Nanobody design against a thioesterase domain-containing protein

The target was a thioesterase domain-containing protein, possibly a single domain of it. The site lay across several strands and the neighbouring loops, with a small contribution from a helix.

Target sequence: MIFPANLTLDTLNNLGKGSMTDFLDIKFTKIGEDYLEATMPVDSRTKQPLGLLHGGANIVLAETLGSVAATCLVDHQKQYCVGLEINANHLKSVKAGYVTGITKPIHIGKKTQVWEIKIYTDQKELSCISRITMAVIDKK

Starting nanobody sequence: QVQLVESGGGLVRTGGSLRLSCAASGSTSSLPPIKWYRQAPGLQREWIATIISRDRIYYASSVEGRFTGSRENEETVYLYLNNLEPEDTAVYYCEVWLPAEDTSYWGQGTQVTVSS

In silico complex, binder last:
Amino acid sequence: MIFPANLTLDTLNNLGKGSMTDFLDIKFTKIGEDYLEATMPVDSRTKQPLGLLHGGANIVLAETLGSVAATCLVDHQKQYCVGLEINANHLKSVKAGYVTGITKPIHIGKKTQVWEIKIYTDQKELSCISRITMAVIDKK
Amino acid sequence: QVQLVESGGGLVRTGGSLRLSCAASGSTSSLPPIKWYRQAPGLQREWIATIISRDRIYYASSVEGRFTGSRENEETVYLYLNNLEPEDTAVYYCEVWLPAEDTSYWGQGTQVTVSS
Repeated sequence: MIFPANLTLDTLNNLGKGSMTDFLDIKFTKIGEDYLEATMPVDSRTKQPLGLLHGGANIVLAETLGSVAATCLVDHQKQYCVGLEINANHLKSVKAGYVTGITKPIHIGKKTQVWEIKIYTDQKELSCISRITMAVIDKK
Repeated sequence: QVQLVESGGGLVRTGGSLRLSCAASGSTSSLPPIKWYRQAPGLQREWIATIISRDRIYYASSVEGRFTGSRENEETVYLYLNNLEPEDTAVYYCEVWLPAEDTSYWGQGTQVTVSS
């Protein structure tokens, strides 16, 4: 288990209260040994003008997963994490329902972390793959 | 490893109601979205509802307005079946998919029979 032993889904889901995460109804649903899992709805909040899930919404889900996971691995009394770079390939369109994202670590360093995010349709099909680099910043 | 147990099925008259439950064990923190399916004899299994949270529940058009889902806690969901018709006769299953394992877990099902 790479995450703190006292980490709960309530803690994770309360992090986003009053923010974009909350507005888009992104919900964390599982804390694994080395991964986090979250869902995001496909509705008017996340669709592009032609009625398909916006690629940018996928990226918001991916960013949320990677940044929260990275933050869980640092002492936030002394450090915080910020995104440096994210990339994504959108592999399937999604018209309704919800998507599920999973983030796993590629690299956990003192100054940087790299996380992979895979996003699946509610039919269990891979719809997006993403990678995010997080900077670990000391608080002053 | 997740184990699922459905319950609450039975025999009911047309227009009646039932409450099904799906109880999960083996989860350490929370249950992922729980999907409800049904299968009538000789037919393919049909998705009918997905329960993600108390406030986010999706329904198939065939049951929308008649069936209501709820999440009791991290381990238990309910499906309220209202205004039942003989066509609703089926075995009702719940399913959980864990993408990290690429594995679906299914319950053994609960029989619902609607008589005229």

All structures and outcomes described here were computed from predicted complexes and their interfaces, not measured. Numbering is sequential along each chain and follows no antibody scheme.

The site mixed aromatic target residues (Tyr35, Tyr98, Tyr120) with charged ones (Asp25, Lys30, Glu37, Lys124). In the starting model, the binder's CDR1 loop reached target Leu9, CDR2 gathered around target Tyr98, and CDR3 spanned target Lys30, Tyr120 and Lys124. Each variant was compared with its parent sequence, the best design up to that point.

After mutation of isoleucine 52 to leucine, glutamate 95 to aspartate, tryptophan 97 to asparagine and leucine 98 to glutamate, the binder's predicted affinity was far lower. The original residues had met target Tyr98, Lys124, Tyr120 and Lys30. The variant had no reliable pose, and the loss could not be assigned to one mutation.

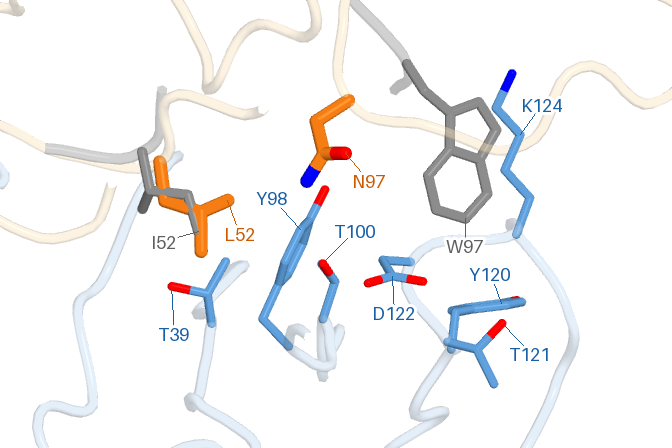
Tryptophan 97 to asparagine and isoleucine 52 to leucine are overlaid on the parent pose near target Tyr98, Tyr120 and Lys124, with old side chains gray, new ones orange and target residues blue. The close-ups each come from a single predicted structure, whose polar contacts are dashed; the description keeps to bonds found in a majority of the models.

Once threonine 50 was changed to serine and alanine 100 to tryptophan, the binder was predicted to grip far more loosely, with no dependable pose. Binder Thr50 had rested against target Tyr98, and binder Ala100 against target Tyr35. Losing a methyl group at the first contact or crowding the second could have been responsible.

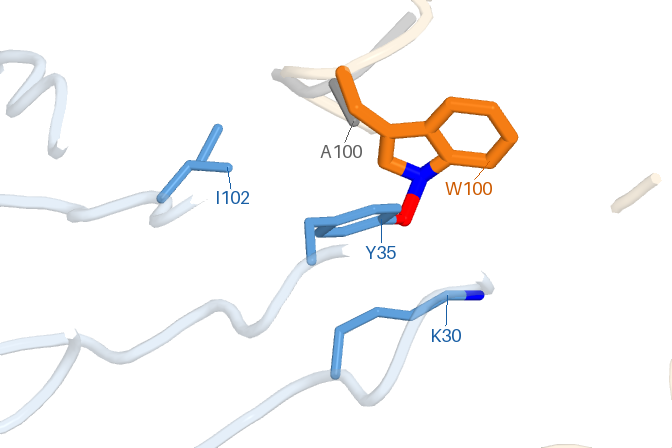
Alanine 100 to tryptophan is shown with target Lys30, Tyr35 and Ile102.

For this binder, arginine 54 to serine was predicted to help binding. Neither side chain at this CDR2 position made a lasting contact with the target, so the contacts did not explain the gain. The variant became the parent sequence.

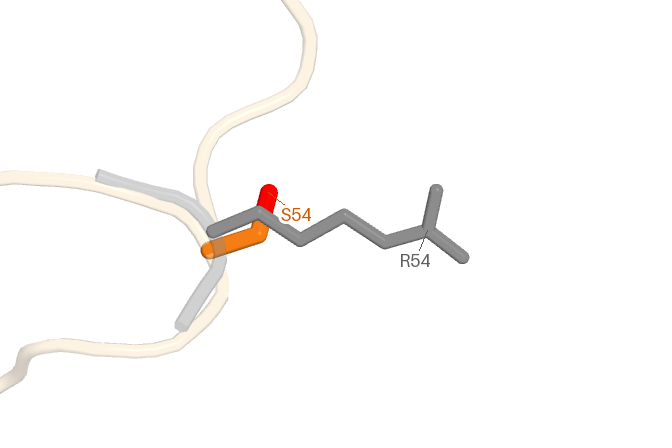
Arginine 54 to serine is shown with no target residue close enough to draw.

When the binder carried tryptophan 97 to phenylalanine and leucine 98 to glutamate, its computed affinity fell sharply and its placement became uncertain. Binder Trp97 had lain against target Tyr120 and Lys124, and binder Leu98 against target Lys30. A smaller ring may have covered that surface poorly, although this variant did not separate the two mutations.

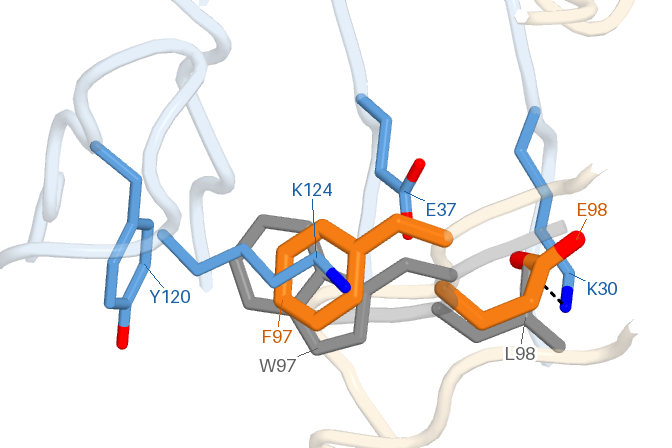
Tryptophan 97 to phenylalanine and leucine 98 to glutamate are shown with target Lys30, Glu37, Tyr120 and Lys124.

After mutation of serine 53 to glycine and leucine 98 to proline, predicted affinity was much lower. The original residues had touched target Lys27 and Lys30, respectively. Proline restricts the backbone and may have distorted CDR3, but there was no trustworthy pose to confirm this.

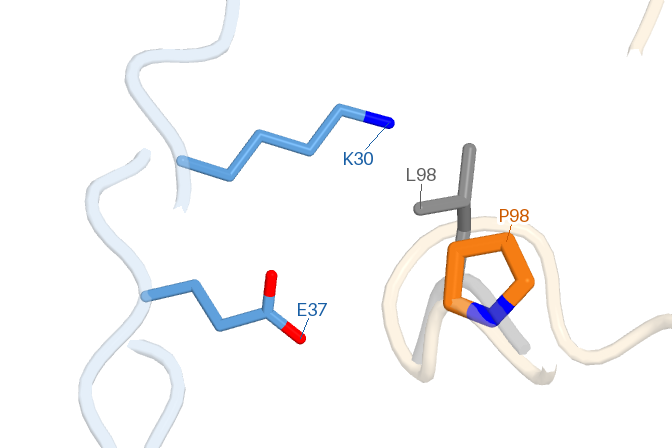
Leucine 98 to proline is shown beside target Lys30 and Glu37.

Once proline 33 was changed to phenylalanine and serine 53 to asparagine, the modelled grip was far looser and the pose unresolved. Binder Pro33 had grazed target Thr29, Thr39 and Tyr98, where a phenyl ring may not have fitted. Disturbing binder Ser53, beside target Lys27, could also have contributed.

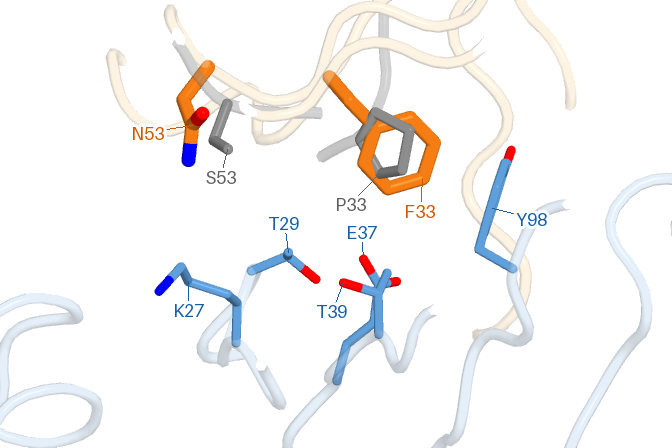
Proline 33 to phenylalanine and serine 53 to asparagine are shown with target Lys27, Thr29, Thr39 and Tyr98.

Together, proline 32 to glutamine and tryptophan 97 to tyrosine were predicted to hinder binding severely, leaving no convincing pose. Binder Pro32 had only brushed target Thr29, so removing the indole from target Tyr120 and Lys124 seemed the likelier cause, though it was not isolated.

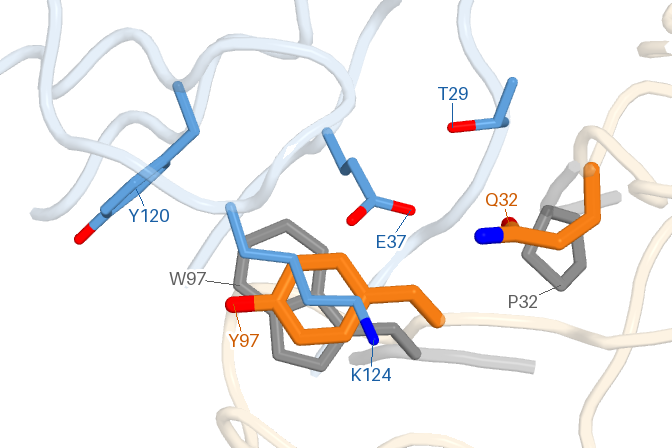
Tryptophan 97 to tyrosine and proline 32 to glutamine are shown with target Thr29, Glu37, Tyr120 and Lys124.

When the binder carried proline 32 to alanine and leucine 98 to glutamate, its predicted affinity rose greatly. Binder Ala32 still only brushed target Thr29. Binder Glu98 kept the contact with target Lys30 and added a salt bridge to it, despite lying near the like charge of target Glu37. Binder Leu31 also gained contact with target Leu9.

The new charge pair, a less constrained CDR1, or both could have explained the gain. The result also suggested that the earlier Glu98 variants had suffered from their other mutations, since both replaced binder Trp97. Ala32 and Glu98 were carried forward.

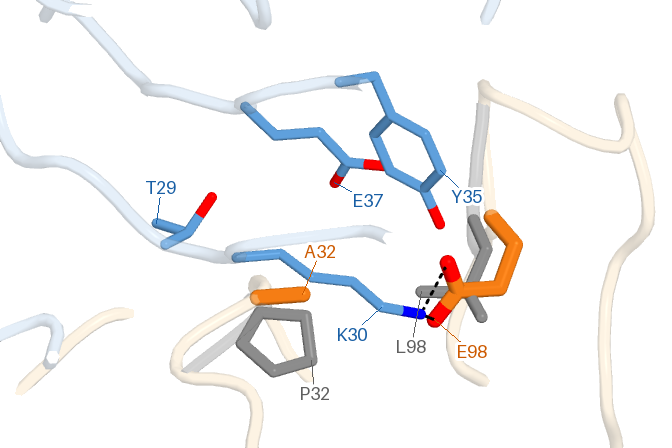
Leucine 98 to glutamate and proline 32 to alanine are shown with target Thr29, Lys30, Tyr35 and Glu37.

After mutation of leucine 31 to glycine, tyrosine 58 to arginine, glutamate 95 to asparagine and serine 104 to arginine, computed affinity was far lower, with no credible pose. Binder Leu31 had contacted target Leu9 and Thr29, and binder Tyr58 had covered target Gly97 and Tyr98. Binder Glu95 and Ser104 had held target Lys124 by a salt bridge and a hydrogen bond. Removing a negative charge and adding a positive one near that lysine was plausibly part of the cost.

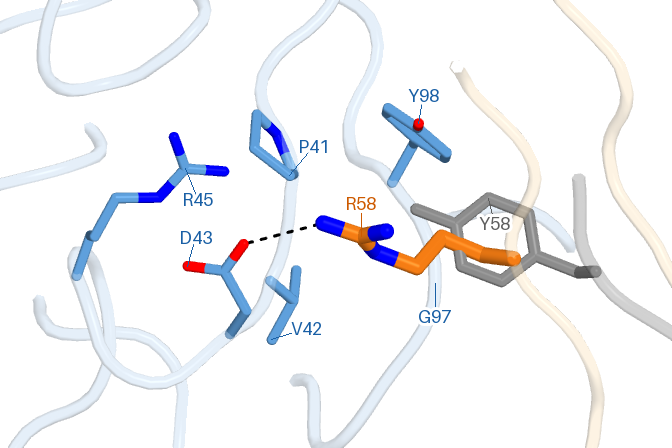
Tyrosine 58 to arginine is shown with target Asp43, Arg45, Gly97 and Tyr98.

Once isoleucine 52 was changed to threonine, the binder was predicted to grip about as tightly as the parent sequence. Threonine, also beta-branched, preserved the contact with target Tyr98, while binder Arg56 lost its salt bridge to target Asp25. The parent sequence stayed unchanged.

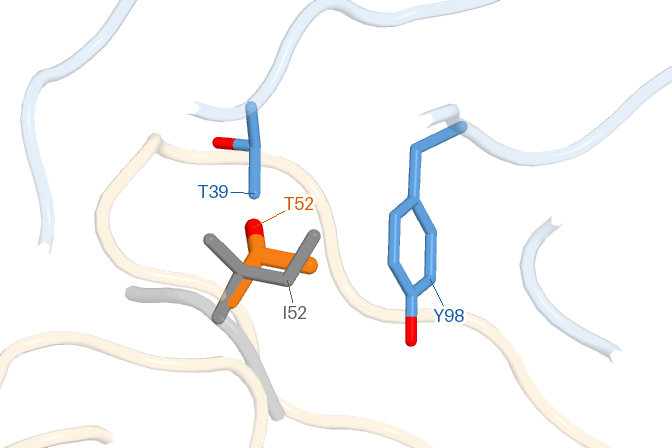
Isoleucine 52 to threonine is shown beside target Thr39 and Tyr98.

For this binder, proline 99 to lysine was predicted to hinder binding greatly, and the complex could not be modelled reliably. The proline had sat against target Glu37 and Tyr120, and its ring may have both filled that space and shaped CDR3.

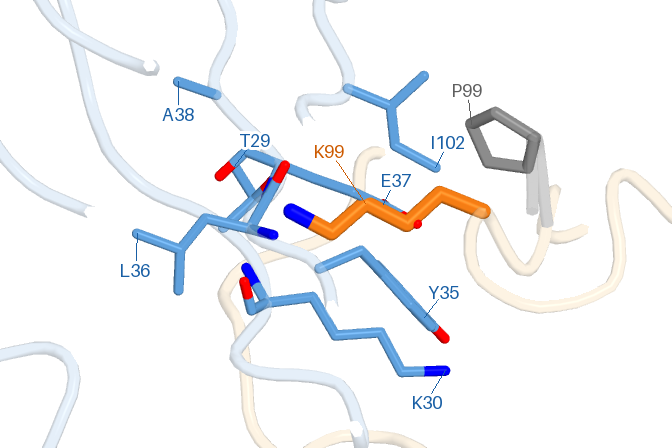
Proline 99 to lysine is overlaid on the parent pose near target Tyr35, Glu37 and Ile102.

When the binder carried serine 29 to arginine, serine 30 to phenylalanine, alanine 32 to valine and tyrosine 58 to arginine, its expected affinity fell steeply. In CDR1, Arg29 reached target Ile31 and hydrogen-bonded to the backbone of target Ala5, Val32 met target Lys30, and Phe30 made only glancing contact. Binder Arg58 still touched target Gly97 but lost the hydrogen bond to its backbone and the contact with target Tyr98. Binder Arg56 shifted from target Pro41 to Asp25. The CDR2 losses may have outweighed the added CDR1 contacts.

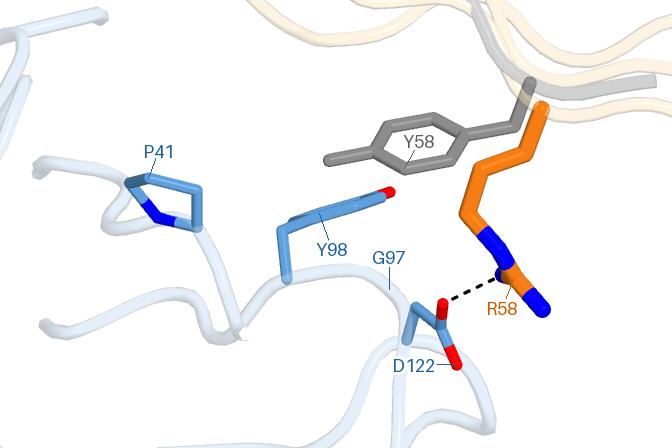
Tyrosine 58 to arginine is shown with target Pro41, Gly97, Tyr98 and Asp122.

After mutation of serine 104 to glycine, predicted affinity was lower. The serine had hydrogen-bonded to target Lys124, whereas glycine made no persistent contact. This single mutation suggested that the bond was useful, though added flexibility could also have mattered.

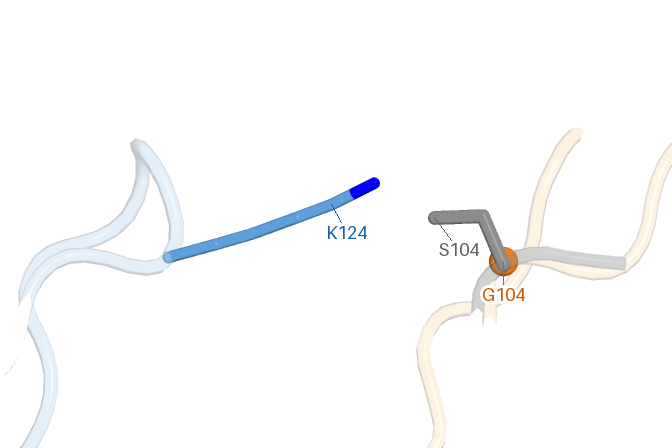
Serine 104 to glycine is shown beside target Lys124.

Once serine 29 was changed to phenylalanine, serine 30 to glycine, isoleucine 52 to threonine and serine 53 to glycine, the binder was predicted to grip more tightly. Binder Phe29 skimmed target Thr29, and binder Gly30 skimmed target Leu9 and Thr29, contacts as light as those of the serines. Binder Thr52 stayed against target Tyr98. Binder Gly53 brushed target Lys27, which Ser53 had by then stopped touching steadily.

The clearest addition was a hydrogen bond from binder Ser54 to target Asp25, perhaps allowed by the neighbouring glycine. No mutation could be credited alone, and all four entered the parent sequence.

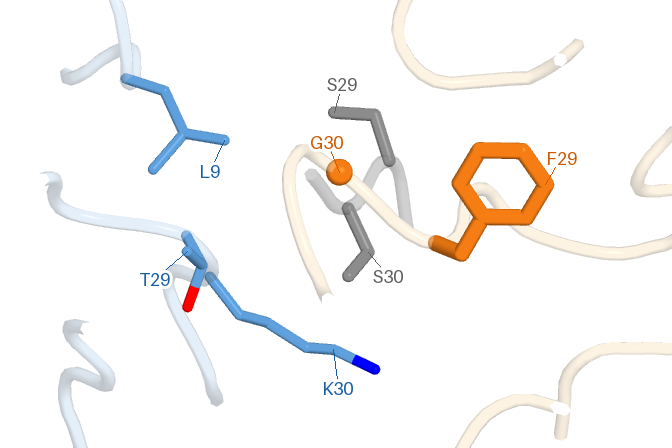
Serine 30 to glycine and serine 29 to phenylalanine are shown with target Leu9, Thr29 and Lys30.

For this binder, proline 99 to glutamate was predicted to hinder binding severely, with no settled pose. The mutation removed the ring from target Glu37 and Tyr120 and probably placed a repelling negative charge beside that target glutamate.

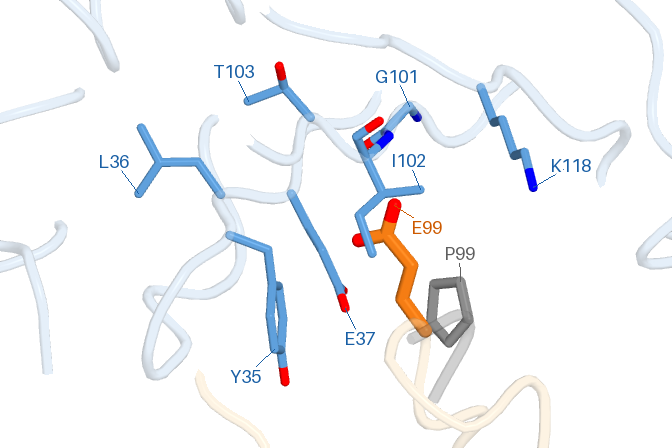
Proline 99 to glutamate is overlaid on the parent pose near target Tyr35, Glu37 and Ile102.

When the binder carried leucine 31 to glutamine, its computed affinity fell. Glutamine retained the contacts with target Leu9 and Thr29 and the backbone hydrogen bond to Thr29, so no lost contact explained the result. A polar amide probably suited the hydrophobic target Leu9 less well.

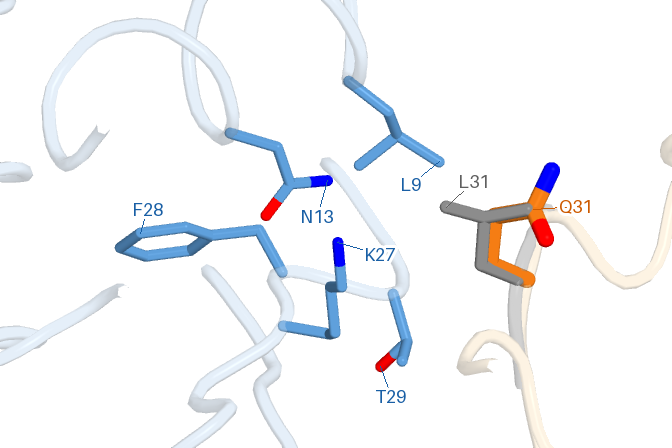
Leucine 31 to glutamine is shown with target Leu9, Asn13, Phe28 and Thr29.

After mutation of proline 99 to lysine in this newer parent sequence, predicted affinity was lower. This time a pose emerged, in which the lysine formed a salt bridge with target Glu37 and touched target Thr100, but no longer met target Tyr120. The charge pair apparently did not repay the loss of proline's fit or rigidity.

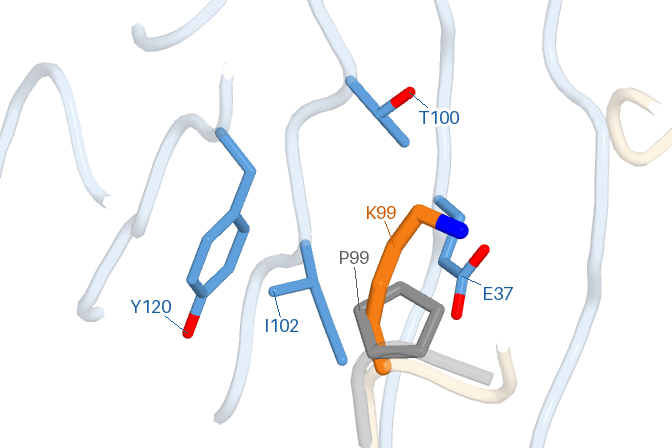
Proline 99 to lysine is shown with target Glu37, Thr100, Ile102 and Tyr120.

Once tryptophan 97 was changed to glutamine, the modelled grip was far looser and no reliable pose remained. This variant isolated the position, and it agreed with the combinations that had placed asparagine, phenylalanine or tyrosine there. Target Tyr120 and Lys124 appeared to need the broad face of an indole.

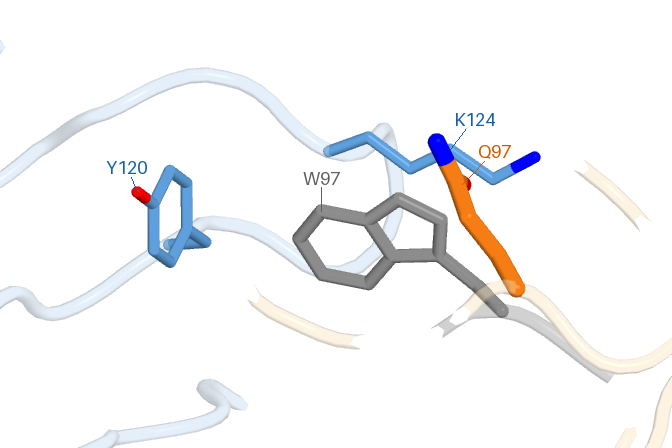
Tryptophan 97 to glutamine is overlaid on the parent pose beside target Tyr120 and Lys124.

The best design overall differed from the start by binder Phe29, Gly30, Ala32, Thr52, Gly53, Ser54 and Glu98. Its predicted binding was far better, and its interface was modelled with confidence.

Final nanobody sequence: QVQLVESGGGLVRTGGSLRLSCAASGSTFGLAPIKWYRQAPGLQREWIATITGSDRIYYASSVEGRFTGSRENEETVYLYLNNLEPEDTAVYYCEVWEPAEDTSYWGQGTQVTVSS

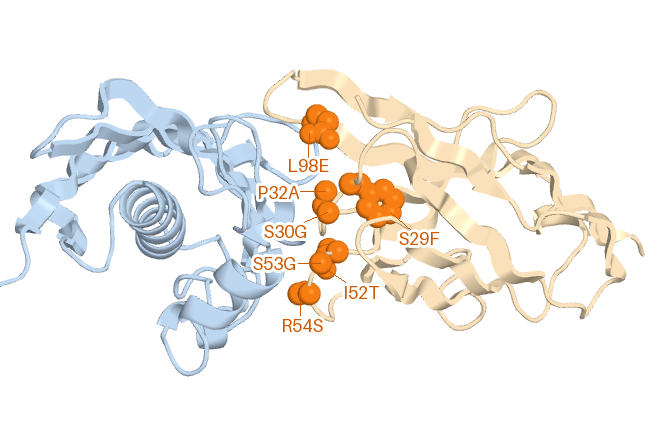
The whole final complex is shown with the target pale blue, the binder pale orange and the side chains that differ from the start as orange spheres.

In CDR3, the predictions favored tryptophan at 97 against target Tyr120 and Lys124, proline at 99 against target Glu37 and Tyr120, and a hydrogen-bonding serine at 104 beside target Lys124. In CDR1 they favored a hydrophobic leucine at 31 against target Leu9. Single mutations supported each of these. Binder glutamates at 95 and 98, paired with target Lys124 and Lys30, were also favored, but were tested only in combinations.

Around target Tyr98, the favored arrangement was binder Pro33, Thr50, an aromatic Tyr58 and either isoleucine or threonine at 52, with the small Gly53 and Ser54 nearby facing target Lys27 and Asp25. The predictions argued against shrinking binder Trp97, putting either charge at 99, making 31 polar or removing the side chain at 104. With less certainty, they also disfavored arginine at 58, proline at 98 and bulky rings at 33 or 100.